# Redesigning an antibody Fv against a bacterial DUF192 domain-containing protein

Target, the DUF192 domain-containing protein: MVLEPEGAPPVEVRVEVADTPAARQRGLMFRRHMPRDAGMLFIFPRAEPRSFWMRNTFLALDILFIGADRRVVGVVEHASPLTDDSRAVEADSQYVLEVHAGFARTHSLSTGTPVRFTGLPEE

Starting Fv: VH: QVQLKESGPGLVAPSQSLSITCTVSGFSLTDYAVNWIRQPPGKGLEWLGMIFDPEIISYNSALKSRLSITKDNSKSQVFLKMNSLQTDDTARYYCARLRGPSVADRDFAYWGQGTLVTVSA VL: DIQMTQTTSSLSASLGDRVTISCRASHDIIKFLNWYQQKPDGTLKLLIYYASRLHSGVPSRFSGSGSGTDYSLTISNLEQEDVATYFCQQGFSRTVTFGGGTKLEIK

Predicted complex (target, then binder):
Amino acid sequence: MVLEPEGAPPVEVRVEVADTPAARQRGLMFRRHMPRDAGMLFIFPRAEPRSFWMRNTFLALDILFIGADRRVVGVVEHASPLTDDSRAVEADSQYVLEVHAGFARTHSLSTGTPVRFTGLPEE
Amino acid sequence: QVQLKESGPGLVAPSQSLSITCTVSGFSLTDYAVNWIRQPPGKGLEWLGMIFDPEIISYNSALKSRLSITKDNSKSQVFLKMNSLQTDDTARYYCARLRGPSVADRDFAYWGQGTLVTVSA
Amino acid sequence: DIQMTQTTSSLSASLGDRVTISCRASHDIIKFLNWYQQKPDGTLKLLIYYASRLHSGVPSRFSGSGSGTDYSLTISNLEQEDVATYFCQQGFSRTVTFGGGTKLEIK
Repeated sequence: MVLEPEGAPPVEVRVEVADTPAARQRGLMFRRHMPRDAGMLFIFPRAEPRSFWMRNTFLALDILFIGADRRVVGVVEHASPLTDDSRAVEADSQYVLEVHAGFARTHSLSTGTPVRFTGLPEE
Repeated sequence: QVQLKESGPGLVAPSQSLSITCTVSGFSLTDYAVNWIRQPPGKGLEWLGMIFDPEIISYNSALKSRLSITKDNSKSQVFLKMNSLQTDDTARYYCARLRGPSVADRDFAYWGQGTLVTVSA
Repeated sequence: DIQMTQTTSSLSASLGDRVTISCRASHDIIKFLNWYQQKPDGTLKLLIYYASRLHSGVPSRFSGSGSGTDYSLTISNLEQEDVATYFCQQGFSRTVTFGGGTKLEIK
């Protein structure tokens, strides 16, 4: 997938897709290693308010919430590993991207950033 | 068409174990978590825990040492077990399903009718 | 755990009245707040999710509002069938907690 921050170079992220209830629930749990340009893309049937937690997740993550219009609607930076604390933003999301902590700041990713999904089937 | 129905023992002696079955229809247990909630007579609601799969189970921390939640996807059944019963475990026990398949939503749109369990000598 | 408080345990009102039931969270729950109706026979029904969204099949005389730690359920044009106990519940944290309930009676 590609994120297109205003005033910064486009960012390509190689994503593992979680588009079933089981895959979404498991997420990145138990993962010890992930390439710096990789992440997990969660795909939901509709845009709704969402919260995420870091239970059984060893990686420190940035969480990008993406609206049905394929724009970032919120960013949670530096979600701590191995916590049950919930993370959420006050906006509906249909997609969520999990990447390494610090990724969003490094690439100037913020609310409003357009997102393109490459190599995914159209609905 | 989504339905949940609890089936339990009715009366149980103190110090024994409680076993309750939630039988579901109209949805697959592979897609939705099932939650357990209880209500002592004349009191409020207490969440007990939930199961999505064997690695994704949550328990109320105050009761965790006494609770076990399991399921059989092929039988469309979820099982609640509670050990070391006391008289204050007397309650109506409910199983419930979320509105959507995400466990993060935790808005219980579908409830069973509940089953009364009385813990008495 | 996030504590949910309904300071009014019992409320009495007349048919046709507008009633408001309050709920307060010990922490910001970012509108992850649900309302339930429990009829006298013990049956439970989701009314409102995400603070203000009406669940399918629920009469429009029910509405919810609030943000942060302070939330409310409003019932307009009270009907006899609205005799019930109303619970708030936070769905923000992994551990689910309910308010103590508010019993609504018709006088």

All structures and binding effects described here were computed, and none was measured.

## Round 1

The changes were V to I at position H:103 and Y to G at position L:50 (H: and L: mark the Fv's heavy and light chains, each numbered sequentially; target residues have no prefix). H:V103, in CDR-H3, had packed against Q25 and W53, and L:Y50, in CDR-L2, against P49.

Predicted affinity fell sharply, and the starting design remained the template. The complex could not be modelled reliably. Glycine removed an aromatic ring from P49 and isoleucine may have crowded its site, but either change could have been responsible.

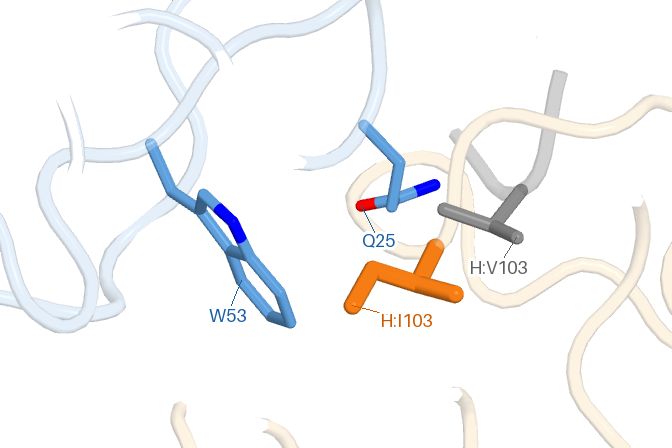
V to I at H:103 near Q25 and W53, with the old side chain in gray, the new one in orange and target residues in blue. Here and below, any dashes link polar atoms that lie close in one sampled model; some don't hold up in repeat predictions, and the text doesn't count them.

## Round 2

This round combined A to R at position H:104 with R to Y at position L:94. H:A104 had only grazed S51 and W53. L:R94, in CDR-L3, had packed on W53 and formed a salt bridge with D84, while lying near the like-charged R55.

Computed binding went up, and this design became the template. H:R104 packed on F52 and W53 and hydrogen-bonded to the R24 backbone. L:Y94 packed on W53, R55 and D84 and hydrogen-bonded to R55, although H:I57 and H:S58 lost their bonds to that residue. The gain may have come from arginine's reach along the aromatic rings, relief of charge repulsion, or both.

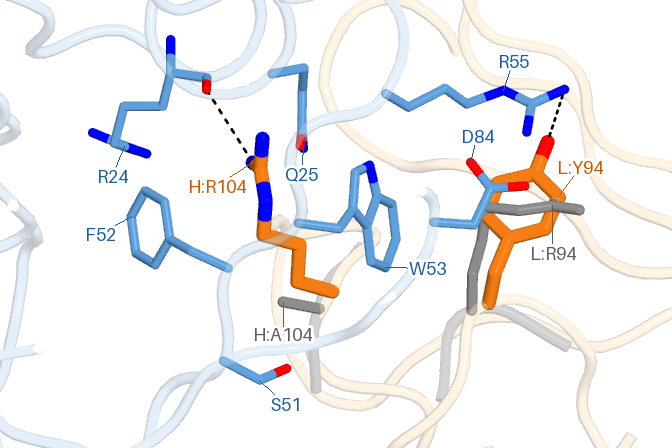
A to R at H:104 and R to Y at L:94, with R24, F52, W53, R55 and D84.

## Round 3

The changes were S to P at position H:102 and Y to T at position L:50. H:S102 had made no stable contact with the target, whereas L:Y50 had rested on P49.

The pair was predicted to impair binding and was discarded. L:T50 still reached P49, and H:P102 brushed P21 and Q25. The neighbouring H:V103 left W53 for R24 and F44, suggesting that proline had reshaped the loop, though the smaller side chain at L:50 may also have mattered.

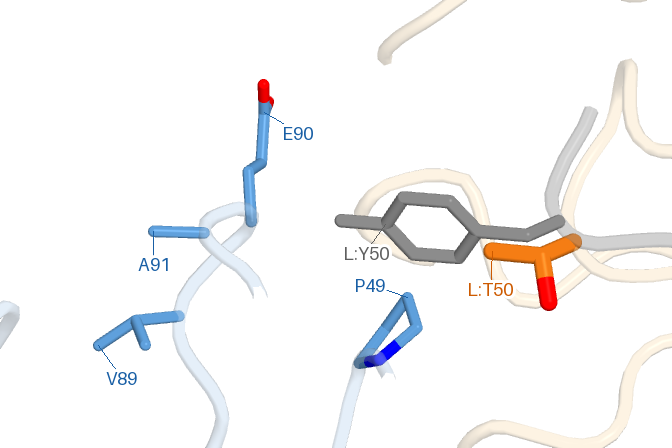
Y to T at L:50, with P49, V89, E90 and A91.

## Round 4

Two light-chain rings were altered: F to H at position L:32 and F to Y at position L:92. L:F32, in CDR-L1, had packed against P49, R50, S51 and A88. L:F92 had lain on S86 and made a backbone hydrogen bond to it.

The variant scored far below the template in predicted binding and was dropped. No dependable pose emerged. Both changes added polarity, which is costly if buried without a partner, but their effects could not be separated.

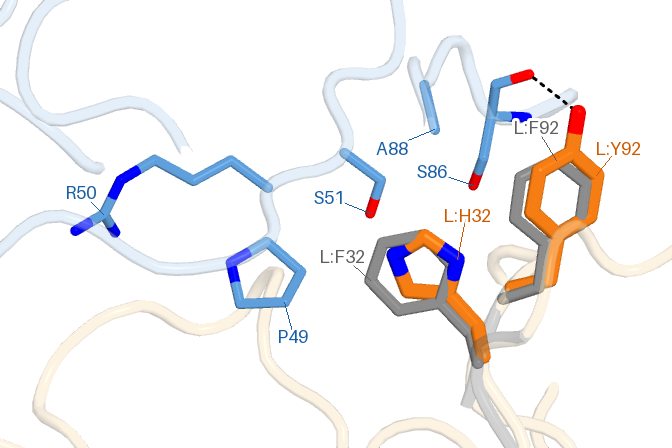
F to H at L:32 and F to Y at L:92, with P49, R50, S51, S86 and A88.

## Round 5

R to I at position H:104 was paired with R to D at position L:53. H:R104 had contacted F52, W53 and the R24 backbone. L:R53, in CDR-L2, had packed on P49 and formed a salt bridge with D92.

Computed binding dropped steeply, so the template was unchanged. The binding mode was too uncertain to assign contacts. Aspartate would probably repel D92, and isoleucine lacks arginine's length and hydrogen-bond donors.

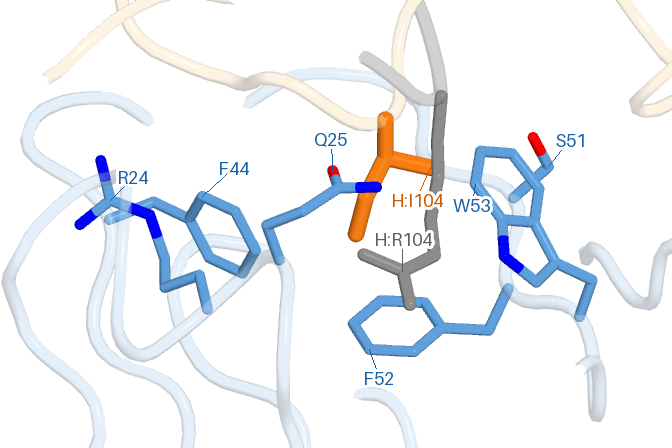
R to I at H:104, with R24, Q25, F52 and W53.

## Round 6

The changes were I to L at position H:56, R to Q at position H:99 and R to K at position L:53. H:I56, in CDR-H2, had packed on Q25 and R26. H:R99 had formed a salt bridge with E48, and L:R53 had engaged P49 and D92.

Predicted affinity fell a long way, and none of the changes was kept. H:L56 packed on Q25 and M29, while H:Q99 made no lasting contact. L:K53 preserved the bridge to D92 but left P49. Losing the charge opposite E48 was a plausible cause, although it was not tested alone.

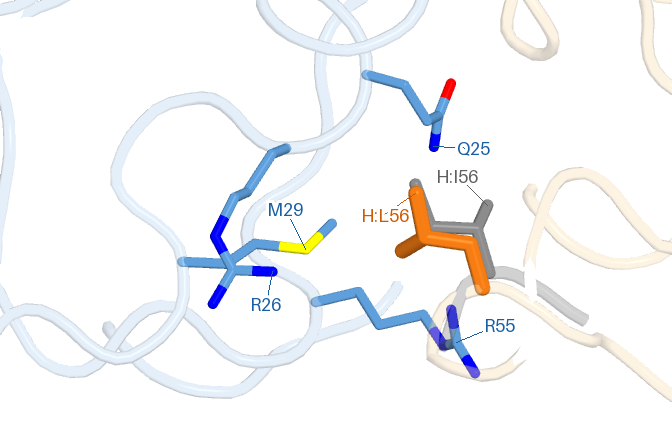
I to L at H:56, with Q25, R26, M29 and R55.

## Round 7

This round introduced S to W at position H:102, Y to R at position L:94 and T to P at position L:95. Neither H:S102 nor L:T95 had held a steady contact. L:Y94 had packed on W53, R55 and D84, with a hydrogen bond to R55.

Together they were predicted to improve binding greatly, and the variant became the template. H:W102 packed among R24, Q25, F42, F44 and F52 and hydrogen-bonded to the S51 backbone. Indole suits such a site because it offers a broad nonpolar face along with an NH donor.

The restored L:R94 touched W53 and again lay near R55. L:P95 made no stable contact, but may have stiffened its loop. CDR-H2 also gained backbone hydrogen bonds to R55 and N56. Tryptophan was the likeliest source of the gain, though all three changes were carried forward together.

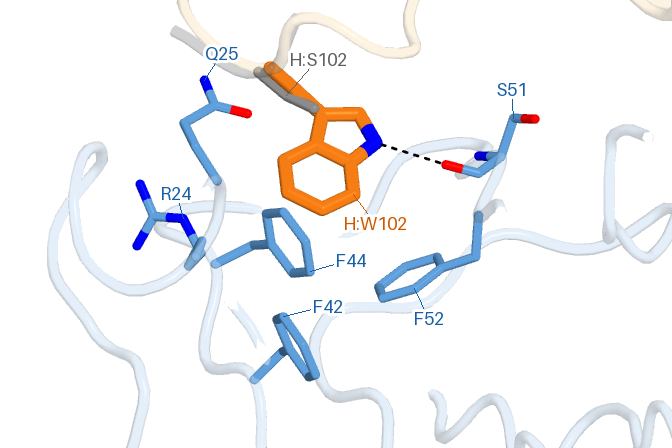
S to W at H:102, with R24, Q25, F42, F44, S51 and F52.

## Round 8

The changes were S to G at position H:58 and W to F at position H:102. H:S58 had hydrogen-bonded to R55, and H:W102 had occupied the aromatic site around F44 and F52.

Computed binding went down markedly, and the template stood. H:G58 scarcely reached R55. H:F102 kept R24, F44 and F52 but lost Q25, F42 and the bond to S51. A smaller ring without a donor probably fitted less well, though glycine may have shared the blame.

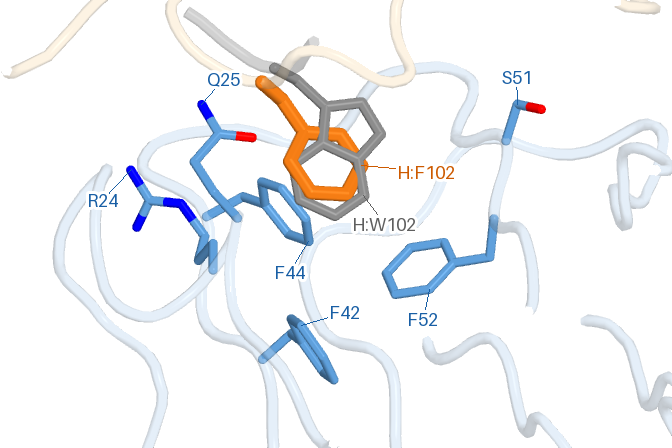
W to F at H:102, with R24, Q25, F42, F44, S51 and F52.

## Round 9

A single change was made, R to P at position H:104. The arginine had packed on F52 and W53 and hydrogen-bonded to the backbones of R24 and Q25.

Proline was predicted to impair binding severely and was not retained. It packed only on S51. Nearby, H:P101 lost its backbone bond to Q25 and H:W102 lost contact with R24. Proline therefore seemed both to remove a useful side chain and to distort CDR-H3.

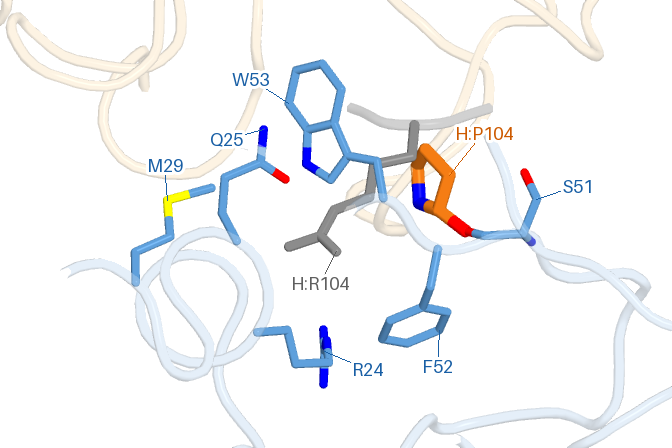
R to P at H:104, with R24, Q25, S51, F52 and W53.

## Round 10

The only change was S to V at position L:93, a CDR-L3 residue that had lightly touched S86.

Predicted affinity was essentially unchanged, and the template was kept. L:V93 had no steady partner. L:F92 gained contact with A88, and L:R94 shifted from W53 to D84. The serine hydroxyl evidently contributed little, and a nonpolar replacement offered no advantage.

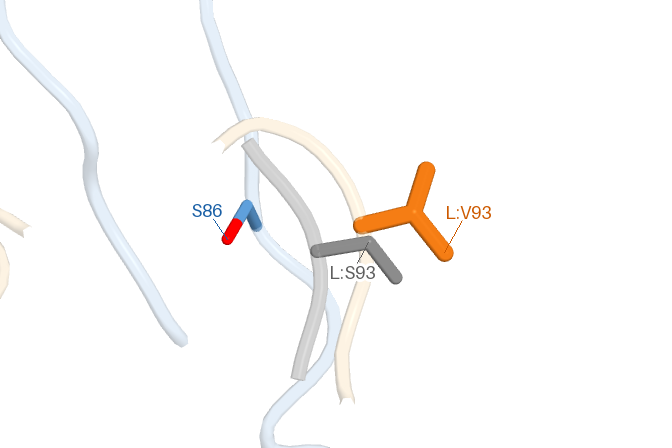
S to V at L:93, beside S86.

## Round 11

W to Y at position H:102 accompanied R to S at position L:94. H:W102 had contacted R24, Q25, F42, F44, F52 and the S51 backbone. L:R94 had packed on W53, close to R55.

This design scored below the template in computed binding and was set aside. H:Y102 retained only F44 and F52, and L:S94 made no persistent contact. As with phenylalanine, a single ring appeared unable to replace indole, although the second change again complicated the comparison.

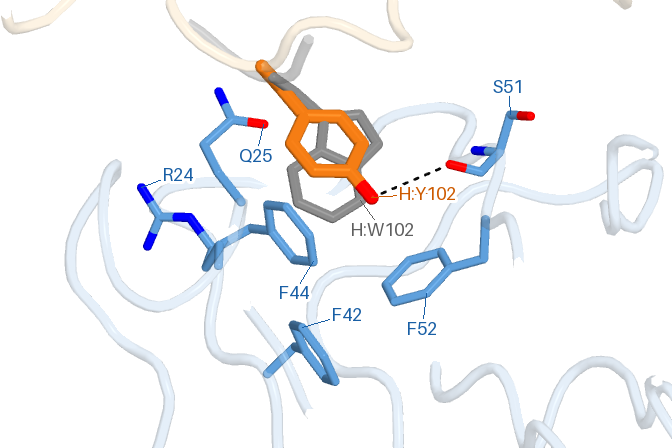
W to Y at H:102, with R24, Q25, F42, F44, S51 and F52.

## Round 12

The changes were I to N at position H:56 and F to Y at position L:32. In the template, H:I56 had packed on M29 and W53, and L:F32 on P49 and A88.

Predicted affinity fell heavily, and both changes were rejected. Yet H:N56 hydrogen-bonded to R55, and L:Y32 kept its packing while bonding to the backbones of R50 and V89. New hydrogen bonds must repay the cost of shedding water, and these may not have offset the lost hydrophobic contact with M29 and W53.

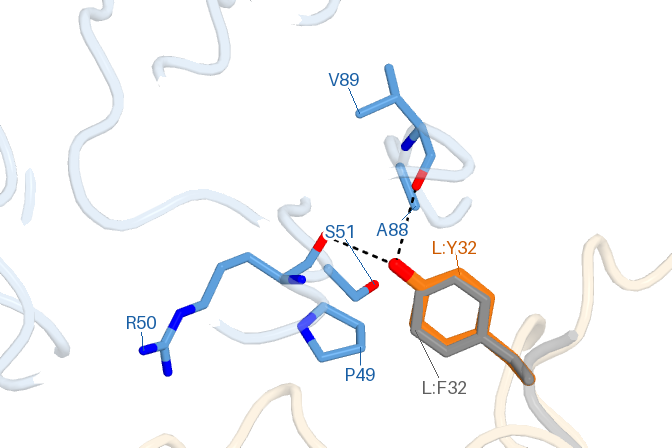
F to Y at L:32, with P49, R50, A88 and V89.

## Round 13

S to R at position H:58 was combined with S to T at position L:93. H:S58 had hydrogen-bonded to R55, and L:S93 had just reached S86.

Computed binding went down, leaving the template in place. H:R58 formed a salt bridge with D84 but also pressed against the positive R55, and H:R104 lost its bond to R24. L:T93 still only skimmed S86. Since the similarly shaped valine had been tolerated at L:93, the arginine was the likelier cause.

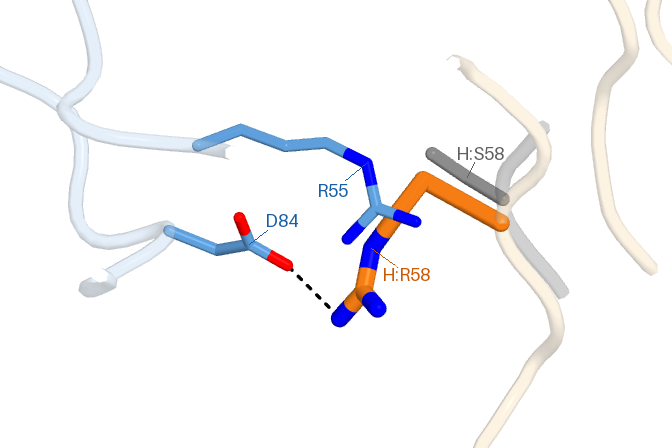
S to R at H:58, with R55 and D84.

## Round 14

The light chain received I to V at position L:30, R to A at position L:53 and F to L at position L:92. L:I30 had packed on A88, V89 and E90, L:R53 had engaged P49 and D92, and L:F92 had made a backbone bond to S86.

The combination was predicted to impair binding strongly and was abandoned. L:V30 reached only E90, and L:A53 lost both partners, whereas L:L92 kept the bond to S86 and packed on it. The missing salt bridge and reduced packing were the most plausible causes.

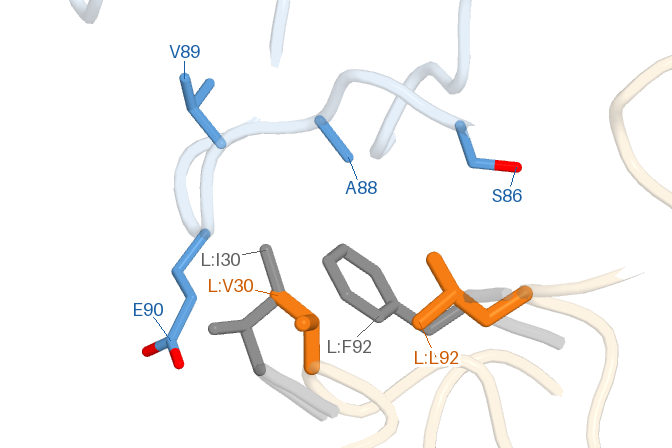
I to V at L:30 and F to L at L:92, with S86, A88, V89 and E90.

## Round 15

The single change was S to G at position L:93, where serine had made only glancing contact with S86.

Predicted affinity rose, and the variant became the template. Glycine itself had no steady contact, but its surroundings shifted. H:R104 gained packing on S51 and a hydrogen bond to S86 while releasing R24. L:F32 regained S51, and H:W102 left F42. Glycine permits backbone angles that serine and valine disfavor, which may have let the loops settle differently, though the contacts alone did not establish this.

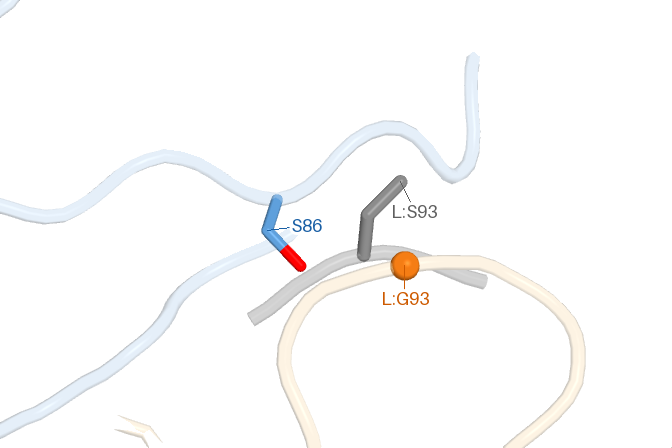
S to G at L:93, beside S86.

## Round 16

The changes were I to T at position H:57 and R to N at position L:94. H:I57 had made a backbone hydrogen bond to R55. L:R94 had by now packed on D84 and formed a salt bridge with D85.

Computed binding stayed about level, so the template was retained. H:T57 preserved the backbone bond, and L:N94 hydrogen-bonded to the D84 backbone. Contact with W53 passed from H:I56 and H:V103 to H:M50 and H:S58. The D85 salt bridge thus appeared replaceable, at least in this combination.

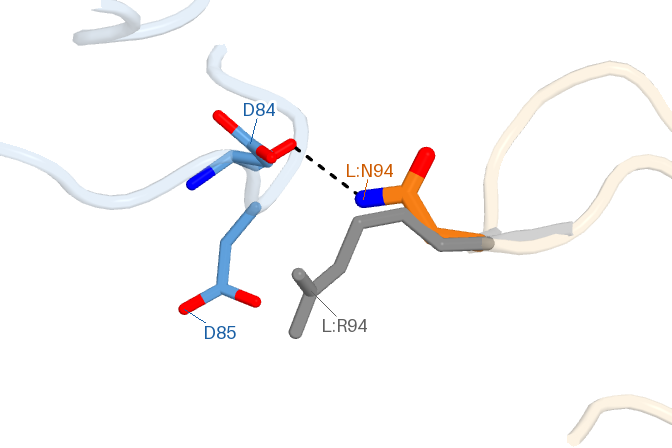
R to N at L:94, with D84 and D85.

## The final design

The best design came from round 15: VH: QVQLKESGPGLVAPSQSLSITCTVSGFSLTDYAVNWIRQPPGKGLEWLGMIFDPEIISYNSALKSRLSITKDNSKSQVFLKMNSLQTDDTARYYCARLRGPWVRDRDFAYWGQGTLVTVSA VL: DIQMTQTTSSLSASLGDRVTISCRASHDIIKFLNWYQQKPDGTLKLLIYYASRLHSGVPSRFSGSGSGTDYSLTISNLEQEDVATYFCQQGFGRPVTFGGGTKLEIK

It differed from the start by S to W at H:102, A to R at H:104, S to G at L:93 and T to P at L:95. It scored far above the starting Fv in predicted binding, and its interface was modelled with confidence.

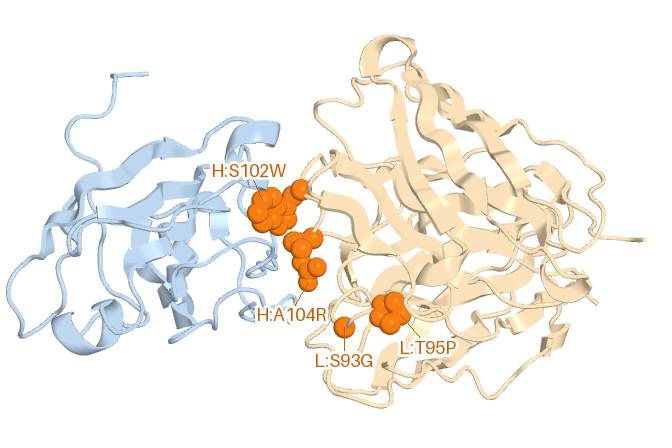
The final complex, with the target in pale blue, the Fv in pale orange and side chains that differ from the start as orange spheres.

## What the predictions favored

At the centre of the interface, the predictions favored tryptophan at H:102, packed against R24, Q25, F44 and F52 and bonded to the S51 backbone. They also favored arginine at H:104, lying along W53 with polar partners within reach. Glycine was preferred at L:93, apparently for an indirect effect.

Around this core, the best designs kept hydrophobic side chains at H:56 against M29 and W53, H:103 against Q25 and W53, and L:30 against A88. Aromatic rings at L:32 and L:50 covered P49, and L:F92 lay on S86. Positive charges at H:99, L:31 and L:53 met E48, E90 and D92, respectively. Most of these positions were varied only in combination, and L:31 not at all, so their individual weights remained uncertain. H:57 and L:94 appeared more tolerant.

The clearest change to avoid was proline at H:104. Combined changes also argued against smaller rings at H:102, arginine at H:58 beside R55, removal of the charges facing E48 and D92, and trading hydrophobic packing for extra hydrogen bonds.